Side-chain swaps in an antibody Fv against a Nitrospira NusG-like protein

Target, a NusG-like N-terminal domain-containing protein from Nitrospira sp.: MSGKTKLKRLGVGWYLIQCKGRQERMADLNLHRLGVHSLCPQITRQKIARGKSLTVREPLFPGYLFVYVDMTQEFRKVAYAKGVLRVVMFGAQPAYVGEDIIHTIRSRIQNGYIVLSPPPQLPLTPGQIVHVKNGPFAGFEAIFKQEFSGTQRVALLMKAVAYQGRIIIDRNSVGF

Starting Fv, heavy and light chains: VH: EVQLQQSGAELVKPGASVKLSCTASGFIDYPNYIHWVKQRPEKGLEWIGRIYIYYGIIKYDPKFQDKATITADTSSNTAYLQLSSLTSEDTAVYYCAGEEPLRLKYWGQGTTLTVSS VL: DIQMTQSPASLSASVGETVTITCRASGNINSNLAWYQQKQGKSPQLLVYNAKKLADGVPSRFSGSGSGTQYSLKINSLQPEDFGSYYCQHFMGNDYTFGGGTKLEIK

The predicted pose of the binder on its target:
């Protein structure tokens, strides 16, 4: 696979940010105070603790959020914001997040939160035909399933963002 | 479908204050910023300021800093624009607008304010 | 403060013509610019953002261009529904001022 890292994609767009442990809301608040547009998607879910069902709010992607910035001008502002651990990098380049990924996430937000989809009520029967969707983001929709953990959602996000980075690098590595 | 519903028309006397409201509903995502925009009769658009409802973070155009007070109620997802010491120059349509990053994507219907003796 | 100078202030054109509206910023706004259409008696509607990106549902006869301090909105093959007022807005710094507007009239 291409080992070349293109120096582009430092302009205006969405970028992936890693937060300090359990400081996603702190980072989000401080980024907004600095005038940086940020998105920290939240979910609600039920949690069983000592036999009681509790409704909790937590990040869709624990430890991560997105910023919309001109990274050529605002890298230091973002990187040094309180609650931010680092700008996620692919090699020497900030991790650009494509608008398709952001749209997928934002399309599921209702009243400021995402409600995860419950598991299917009936398991698939043997021989049942299941239509599998293909494409560069196949499987990413699993982030909305209740059975997926925050760690699994982060892994799916990283795969999707890395895949987009490889596609952009490969296309731009082709000579003009 | 995202909607921004504004309060009704206002007729007020000079020197009074008025408080206009803008309630957001029907989101795919919630608007993080609500902007206020003034349009005098046969004039262009003037940006007044914005509020990030969730955190209460506010910015004003300096021209409006002593005229306008922007507040919000997070529980009702409502932004308010209070205008003080009204004069005939405050007669205008006032719009609220919902931001997506660096653009005003959602617009209310406008509230007509008339300041008249 | 960044000032926006929009030109022309008014423009008459016929259906089928191509027109161009410009905005000049007093300082570099790094393509942080949006264009809006406002039909008489209606709220503004977003047309273009990031200087060049069309908003959802906007016909491809609209296009934005420019960088730095100079930006343009082009409308190819004008349709009857395109007449109205057009505004640019920058999103740089702490005040997000509009251009003065362009009234596009039939004929």
């Amino acid at each position: 696979m291409s080992g070349k890292t293109k120096l582009k994609r430092l302009g205006v767009g969405w970028y992936l940010i890693q937060c300090k442990g359990r400081q996603e809301r702190m980072a989000d608040l401080n980024l907004h105070r600095l005038g940086v547009h940020s998105l920290c998607p939240q979910i609600t879910r039920q949690k069983i603790a000592r036999g009681k069902s509790l409704t909790v709010r937590e990040p869709l992607f624990p430890g991560y959020l997105f910023v919309y910035v001109d990274m050529t001008q605002e890298f230091r502002k973002v990187a040094y914001a309180k609650g931010v651990l680092r700008v996620v990098m692919f090699g020497a380049q900030p991790a650009y997040v494509g608008e398709d990924i952001i749209h997928t996430i934002r399309s599921r937000i209702q009243n400021g939160y995402i409600v995860l989809s419950p598991p299917p009520q009936l398991p698939l029967t043997p021989g049942q035909i299941v239509h599998v969707k293909n494409g560069p983001f196949a499987g990413f929709e699993a982030i909305f399933k209740q059975e997926f953990s925050g760690t699994q959602r982060v892994a799916l996000l990283m795969k999707a963002v890395a895949y987009q980075g490889r596609i952009i690098i490969d296309r731009n590595s082709v000579g003009f | 479908e995202v909607q921004l519903q504004q309060s009704g028309a206002e007729l007020v006397k000079p020197g009074a204050s008025v408080k206009l409201s803008c309630t957001a509903s029907g989101f795919i995502d919630y608007p993080n910023y609500i902007h206020w925009v003034k349009q005098r009769p046969e004039k262009g658009l003037e940006w007044i300021g914005r509020i990030y409802i969730y955190y209460g973070i506010i910015k004003y155009d300096p021209k409006f800093q002593d005229k306008a007070t922007i507040t919000a109620d997070t529980s009702s997802n409502t932004a308010y624009l209070q205008l003080s010491s009204l004069t005939s120059e405050d007669t205008a349509v006032y719009y609220c607008a919902g931001e997506e990053p660096l653009r005003l994507k959602y617009w209310g219907q406008g509230t007509t304010l008339t300041v008249s003796s | 403060d960044i000032q926006m100078t929009q030109s022309p202030a008014s423009l008459s054109a016929s259906v089928g013509e191509t027109v161009t509206i410009t905005c000049r910023a007093s300082g570099n706004i790094n393509s942080n610019l949006a264009w809006y259409q406002q039909k008489q008696g209606k709220s503004p509607q977003l047309l273009v953002y990031n200087a060049k990106k069309l908003a959802d549902g906007v016909p491809s006869r609209f296009s934005g261009s420019g960088s730095g301090t100079q930006y343009s909105l082009k409308i190819n093959s004008l349709q009857p529904e395109d007449f109205g007022s057009y505004y640019c807005q920058h999103f740089m710094g702490n005040d997000y001022t509009f251009g003065g507007g362009t009234k596009l009239e039939i004929k």

The site centred on the target helix bearing Asp28, Leu29 and His32, the loop residue His37, and strand residues Trp14 and Tyr68. Heavy-chain CDR-H2 lay against the helix, CDR-H3 against His37 and the strands, and CDR-H1 near target Arg106, while the light chain reached target Tyr68 and Gln73. Residues were numbered sequentially along each chain, not by an antibody scheme. All structures and binding effects here were computed, not measured.

The first mutant was light-chain Phe91His, in CDR-L3, where the phenylalanine had no stable contact with the target. With this swap introduced, predicted binding improved, and the mutant became the current lead. The histidine made no lasting contact either, and a salt bridge from light-chain Lys53 to target Glu99 disappeared. The contacts did not explain the gain, though a smaller, more polar ring may have changed how the neighbouring loops sat.

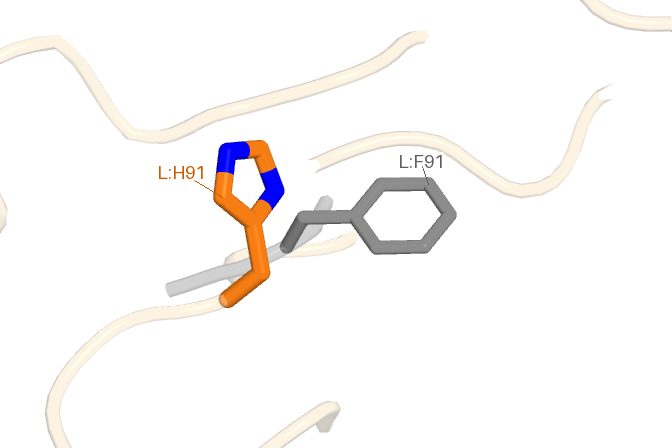
Light-chain Phe91His, with the old side chain gray and the new one orange; target residues, blue in these close-ups, were too distant to be drawn here. Dashes in these pictures mark polar contacts in a single prediction; some don't hold up in repeat predictions, and the text doesn't count them.

Heavy-chain Tyr30Pro replaced a CDR-H1 tyrosine that only grazed target Arg106. Judged against the current lead, it conferred no change in predicted binding and was not kept. Proline held no contact, and heavy-chain Asp29 stopped packing against target Arg106. Meanwhile, light-chain Asn32 and Asn94 gained hydrogen bonds to target Asp70 and the Leu34 backbone, respectively, so these shifts may have cancelled out.

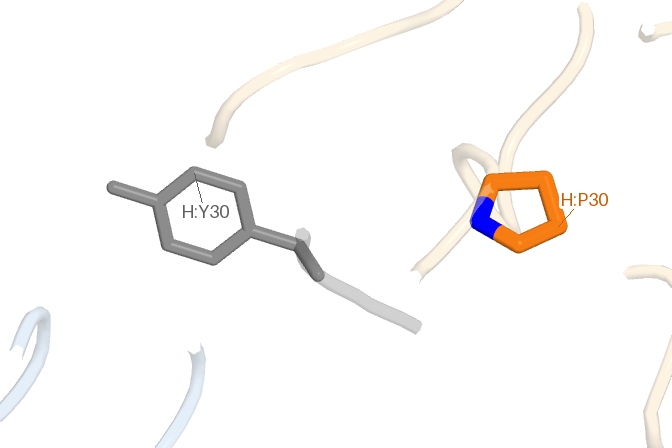
Heavy-chain Tyr30Pro, with the old binder overlaid on the new pose and no target residue near enough to draw.

Heavy-chain Tyr54Pro removed a CDR-H2 tyrosine that hydrogen-bonded to target Arg25. In its presence, modelled binding appeared enhanced, and this mutant took over as the current lead. Proline had no persistent target contact, and heavy-chain Asp29 lost its packing on target Arg106. Since no new contact accounted for the improvement, the bulky ring may have been an awkward fit, or proline may have steadied the loop.

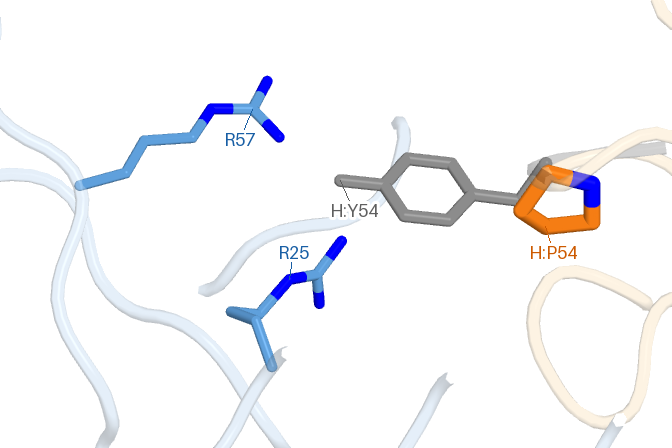
Heavy-chain Tyr54Pro, with target Arg25 and Arg57.

Heavy-chain Leu102Thr altered a CDR-H3 leucine resting against target Tyr68. Once it was introduced, predicted binding stayed about the same, so leucine remained. Threonine also packed against that ring, and heavy-chain Ile57 picked up contact with target Leu29. This shorter, partly polar side chain was evidently tolerated.

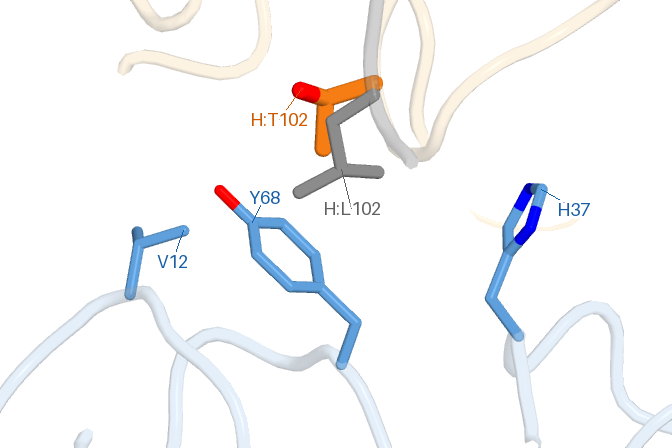
Heavy-chain Leu102Thr, with target Val12, His37 and Tyr68.

Heavy-chain Phe27Ile changed a CDR-H1 residue that brushed target Ile109 and Gln110. Relative to the current lead, it made no real difference to computed binding and was set aside. Isoleucine did not reliably reach the target, suggesting that the ring's glancing contacts had contributed little.

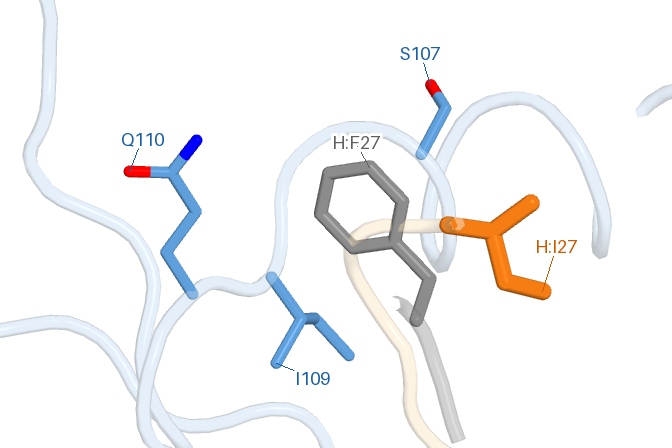
Heavy-chain Phe27Ile, with target Ser107, Ile109 and Gln110.

Heavy-chain Tyr52His replaced a CDR-H2 tyrosine that both packed on and hydrogen-bonded to target His32. With histidine present, predicted binding appeared unaffected, and the current lead stood. The new ring preserved the packing but not the hydrogen bond. A flat ring against target His32 seemed to matter more than the hydroxyl.

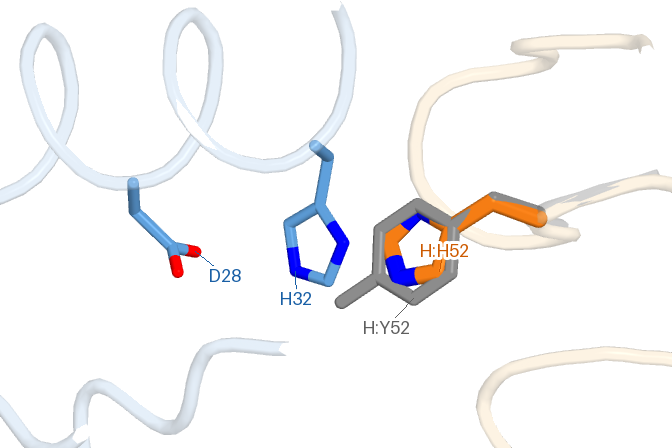
Heavy-chain Tyr52His, with target Asp28 and His32.

Light-chain Asn32Tyr enlarged a CDR-L1 residue that only skimmed target Val12 and Asp70. When it was introduced, computed binding improved, making this mutant the current lead. The tyrosine packed against target Val12, Asp70 and Glu74, and hydrogen-bonded to Glu74 and the Asp70 backbone. It probably filled space that asparagine was too short to occupy, offering a ring to the nonpolar surface and a hydroxyl to the polar groups beside it.

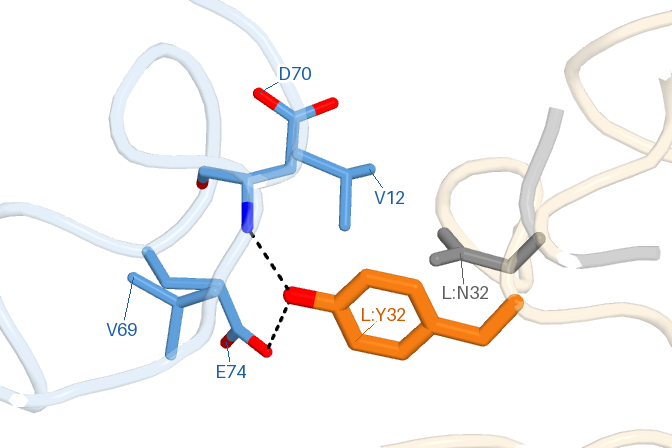
Light-chain Asn32Tyr, with target Val12, Val69, Asp70 and Glu74.

Light-chain Gly93Ser added a side chain in CDR-L3, where glycine had made faint contact with target Gly35. Judged against the current lead, it left predicted binding essentially level and was not carried forward. Serine hydrogen-bonded to target Lys77, and heavy-chain Tyr30 gained packing on target Leu39. A bond to a flexible lysine may have offered little over the bonds both partners could make with water.

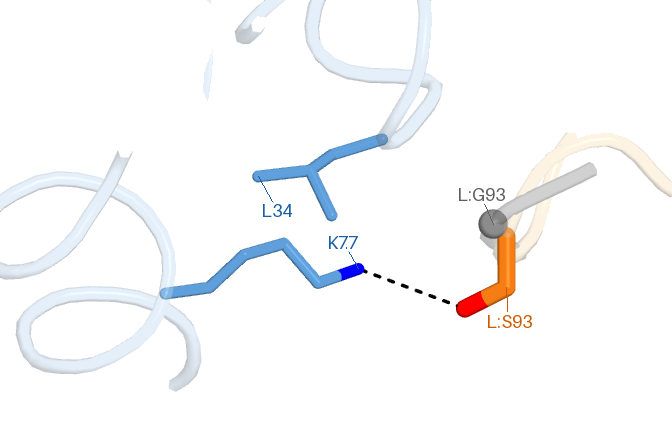
Light-chain Gly93Ser, with target Leu34 and Lys77.

Heavy-chain Leu102Val returned to the leucine lying against target Tyr68. In the presence of valine, modelled binding appeared diminished, and the swap was dropped. Valine still packed on the same ring, so the contacts left the loss unexplained. Shortening or branching alone could not be blamed, because the similarly shaped threonine had been tolerated, albeit in an earlier lead.

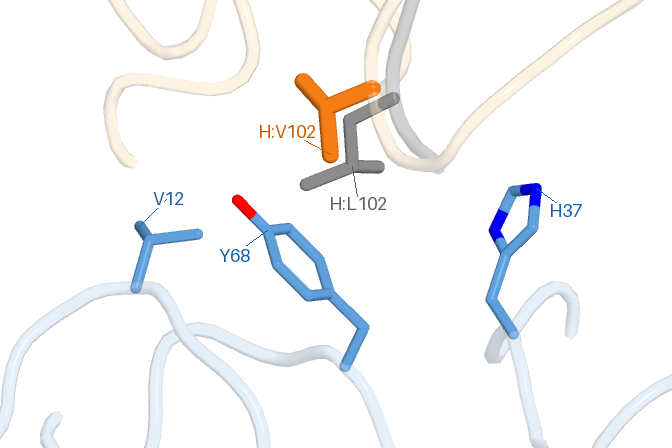
Heavy-chain Leu102Val, with target Val12, His37 and Tyr68.

Heavy-chain Ile28Thr changed a CDR-H1 isoleucine that had no consistent target contact in the current lead. With this swap made, predicted binding held about steady, and isoleucine stayed. Threonine lightly touched target Ile109, Gln110 and Asn111, while heavy-chain Glu99 lost its hydrogen bond and packing with target His37. Position 28 seemed peripheral, and losing the glutamate's contacts carried no evident net cost.

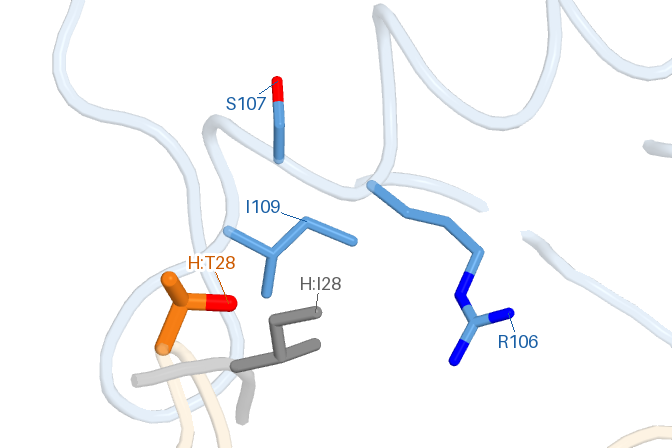
Heavy-chain Ile28Thr, with target Arg106, Ser107 and Ile109.

Heavy-chain Pro54Lys replaced the proline introduced earlier, which sat clear of the target. Compared with the current lead, it conferred no change in computed binding, so proline was retained. Lysine formed a salt bridge with target Asp28, whose benefit may have been offset by the cost of ordering a long side chain. That such different residues fared alike suggested the earlier gain owed more to removing tyrosine than to proline's rigidity.

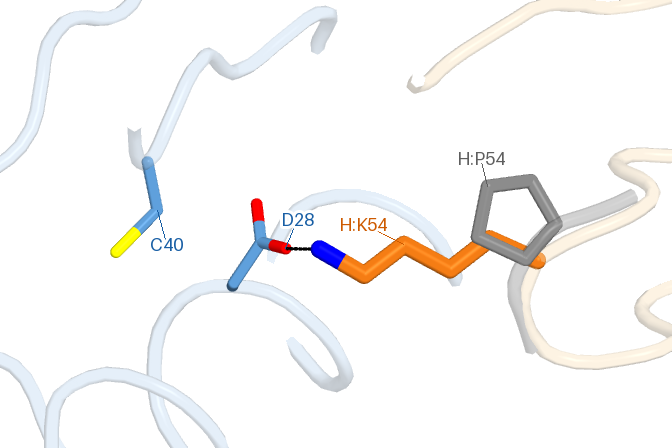
Heavy-chain Pro54Lys, with target Asp28 and Cys40.

Heavy-chain Arg103Ile removed a CDR-H3 arginine in marginal contact with target Tyr68. With isoleucine there, predicted binding appeared reduced, and the mutant was discarded. Isoleucine had no stable target contact. Light-chain Asn94 gained packing on target Gly35, but light-chain Tyr32 lost its hold on target Glu74, and light-chain Asn50 came away from target Val12. The arginine may therefore have helped indirectly, by positioning the light-chain loops.

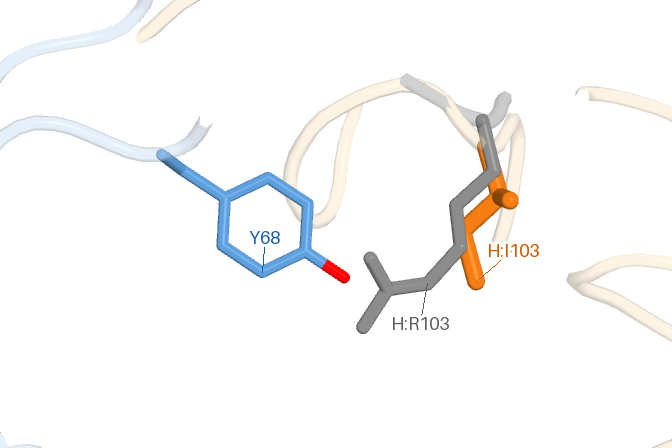
Heavy-chain Arg103Ile, with target Tyr68.

Heavy-chain Asp29Gly stripped the side chain from a CDR-H1 residue that packed on target Ile109 and hydrogen-bonded to the target Gly112 backbone. After its introduction, modelled binding stayed about the same, and the current lead was unchanged. Glycine merely grazed target Arg106 and Ile109. The aspartate's contacts may have only just repaid the cost of drawing a charged group out of water.

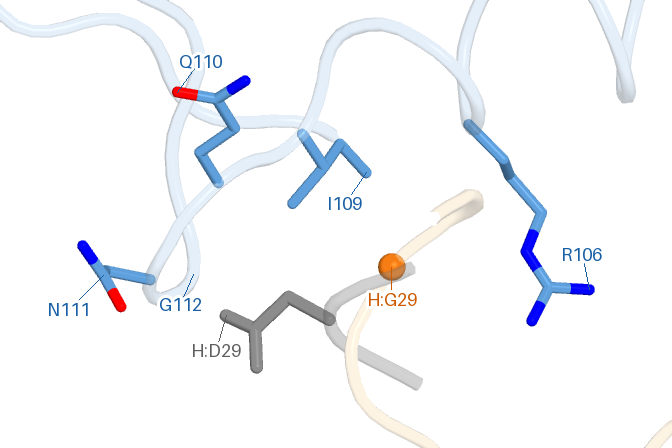
Heavy-chain Asp29Gly, with target Arg106, Ile109, Gln110, Asn111 and Gly112.

Heavy-chain Tyr52Arg revisited the tyrosine that packed on and hydrogen-bonded to target His32. Judged against the current lead, it conferred greatly diminished predicted binding and was rejected. Arginine kept both interactions and added a salt bridge to target Asp28. Elsewhere, heavy-chain Asp29, Tyr30 and Tyr55 gained packing on target Arg106, Gly112 and Arg25, respectively. However, heavy-chain Tyr55 slipped off target His32, and heavy-chain Glu99 lost target His37. The long, charged side chain probably disturbed the fit around these histidines in a way that the compact rings of tyrosine and histidine did not.

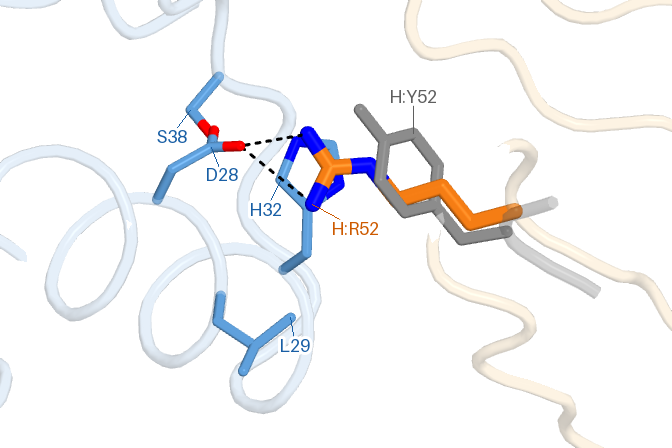
Heavy-chain Tyr52Arg, with target Asp28, Leu29, His32 and Ser38.

Light-chain Tyr32Lys replaced the tyrosine that packed across target Val12, Asp70 and Glu74 and hydrogen-bonded to the latter two. In the presence of lysine, computed binding appeared weaker, so tyrosine stayed. Lysine kept only a salt bridge to target Glu74. Light-chain Asn50 also lost target Val12 and Tyr68, and heavy-chain Pro101 lost target Trp14. Complementary charge apparently could not replace the ring's broad packing, even on this acidic patch.

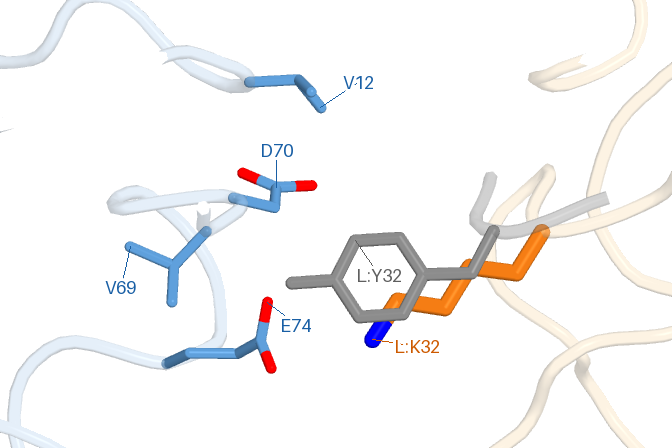
Light-chain Tyr32Lys, with target Val12, Val69, Asp70 and Glu74.

Light-chain Asn50Tyr enlarged a CDR-L2 residue that packed on target Val12 and hydrogen-bonded to target Tyr68. With it introduced, predicted binding was roughly unchanged, and the swap was not adopted. The new tyrosine packed on target Val12 and Asp70 and hydrogen-bonded to Asp70 instead of Tyr68. Light-chain Lys53 and Met92 gained packing on target Val12 and Glu74, respectively, but light-chain Tyr32 stopped packing on Val12 and Asp70, and heavy-chain Glu99 on target His37. The neighbouring tyrosines seemed to compete for the same surface.

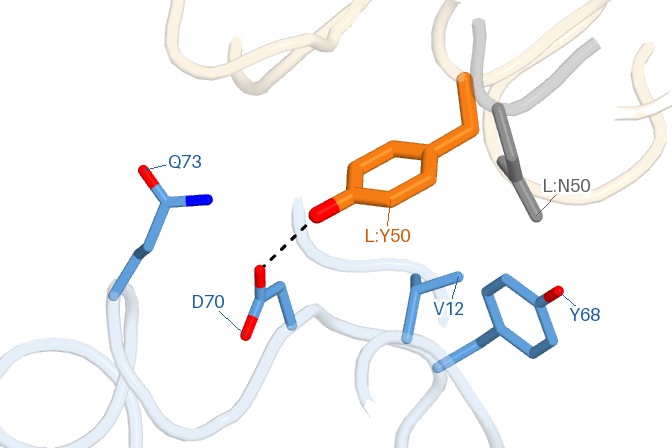
Light-chain Asn50Tyr, with target Val12, Tyr68, Asp70 and Gln73.

The best design combined light-chain Phe91His, heavy-chain Tyr54Pro and light-chain Asn32Tyr. It was predicted to bind far better than the starting Fv, and its interface was modelled with confidence.

Final sequences: VH: EVQLQQSGAELVKPGASVKLSCTASGFIDYPNYIHWVKQRPEKGLEWIGRIYIPYGIIKYDPKFQDKATITADTSSNTAYLQLSSLTSEDTAVYYCAGEEPLRLKYWGQGTTLTVSS VL: DIQMTQSPASLSASVGETVTITCRASGNINSYLAWYQQKQGKSPQLLVYNAKKLADGVPSRFSGSGSGTQYSLKINSLQPEDFGSYYCQHHMGNDYTFGGGTKLEIK

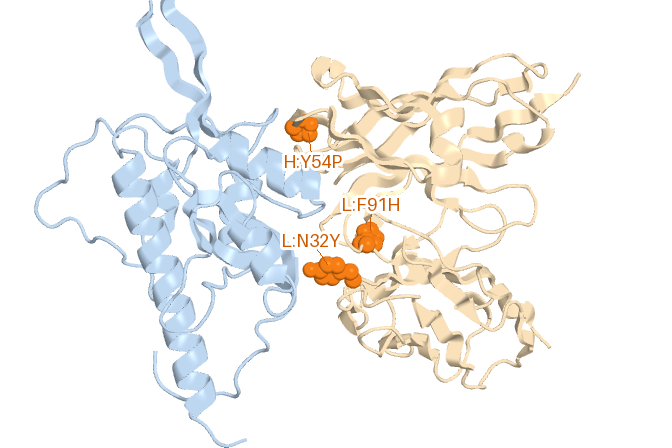
The whole final complex, with the target pale blue, the binder pale orange and the side chains that differ from the start as orange spheres.

Overall, the predictions favored rings that combined packing with hydrogen bonding. Heavy-chain Tyr33, Tyr52 and Tyr55, together with Ile57, gathered around target His32, and position 52 accepted tyrosine or histidine. Heavy-chain Pro101 and Leu102 covered the patch formed by target Trp14, His37 and Tyr68, with leucine or threonine suiting position 102. Heavy-chain Glu99 and Glu100 met target His37 and Arg106. Among these, only positions 52 and 102 were varied, so the others' roles rested on modelled contacts alone. Against target Val12, Asp70 and Glu74, the predictions favored tyrosine at light-chain 32, with asparagine sufficient at light-chain 50. They also preferred histidine to phenylalanine at light-chain 91, and proline or lysine to tyrosine at heavy-chain 54, while heavy-chain 27 to 30 tolerated each swap tried.

The predictions argued against arginine at heavy-chain 52, lysine at light-chain 32, valine at heavy-chain 102 and isoleucine in place of heavy-chain Arg103. None of the salt bridges made by a swapped residue improved predicted binding, so the models favored filling open surface while preserving neighbouring contacts over simply matching the target's charges.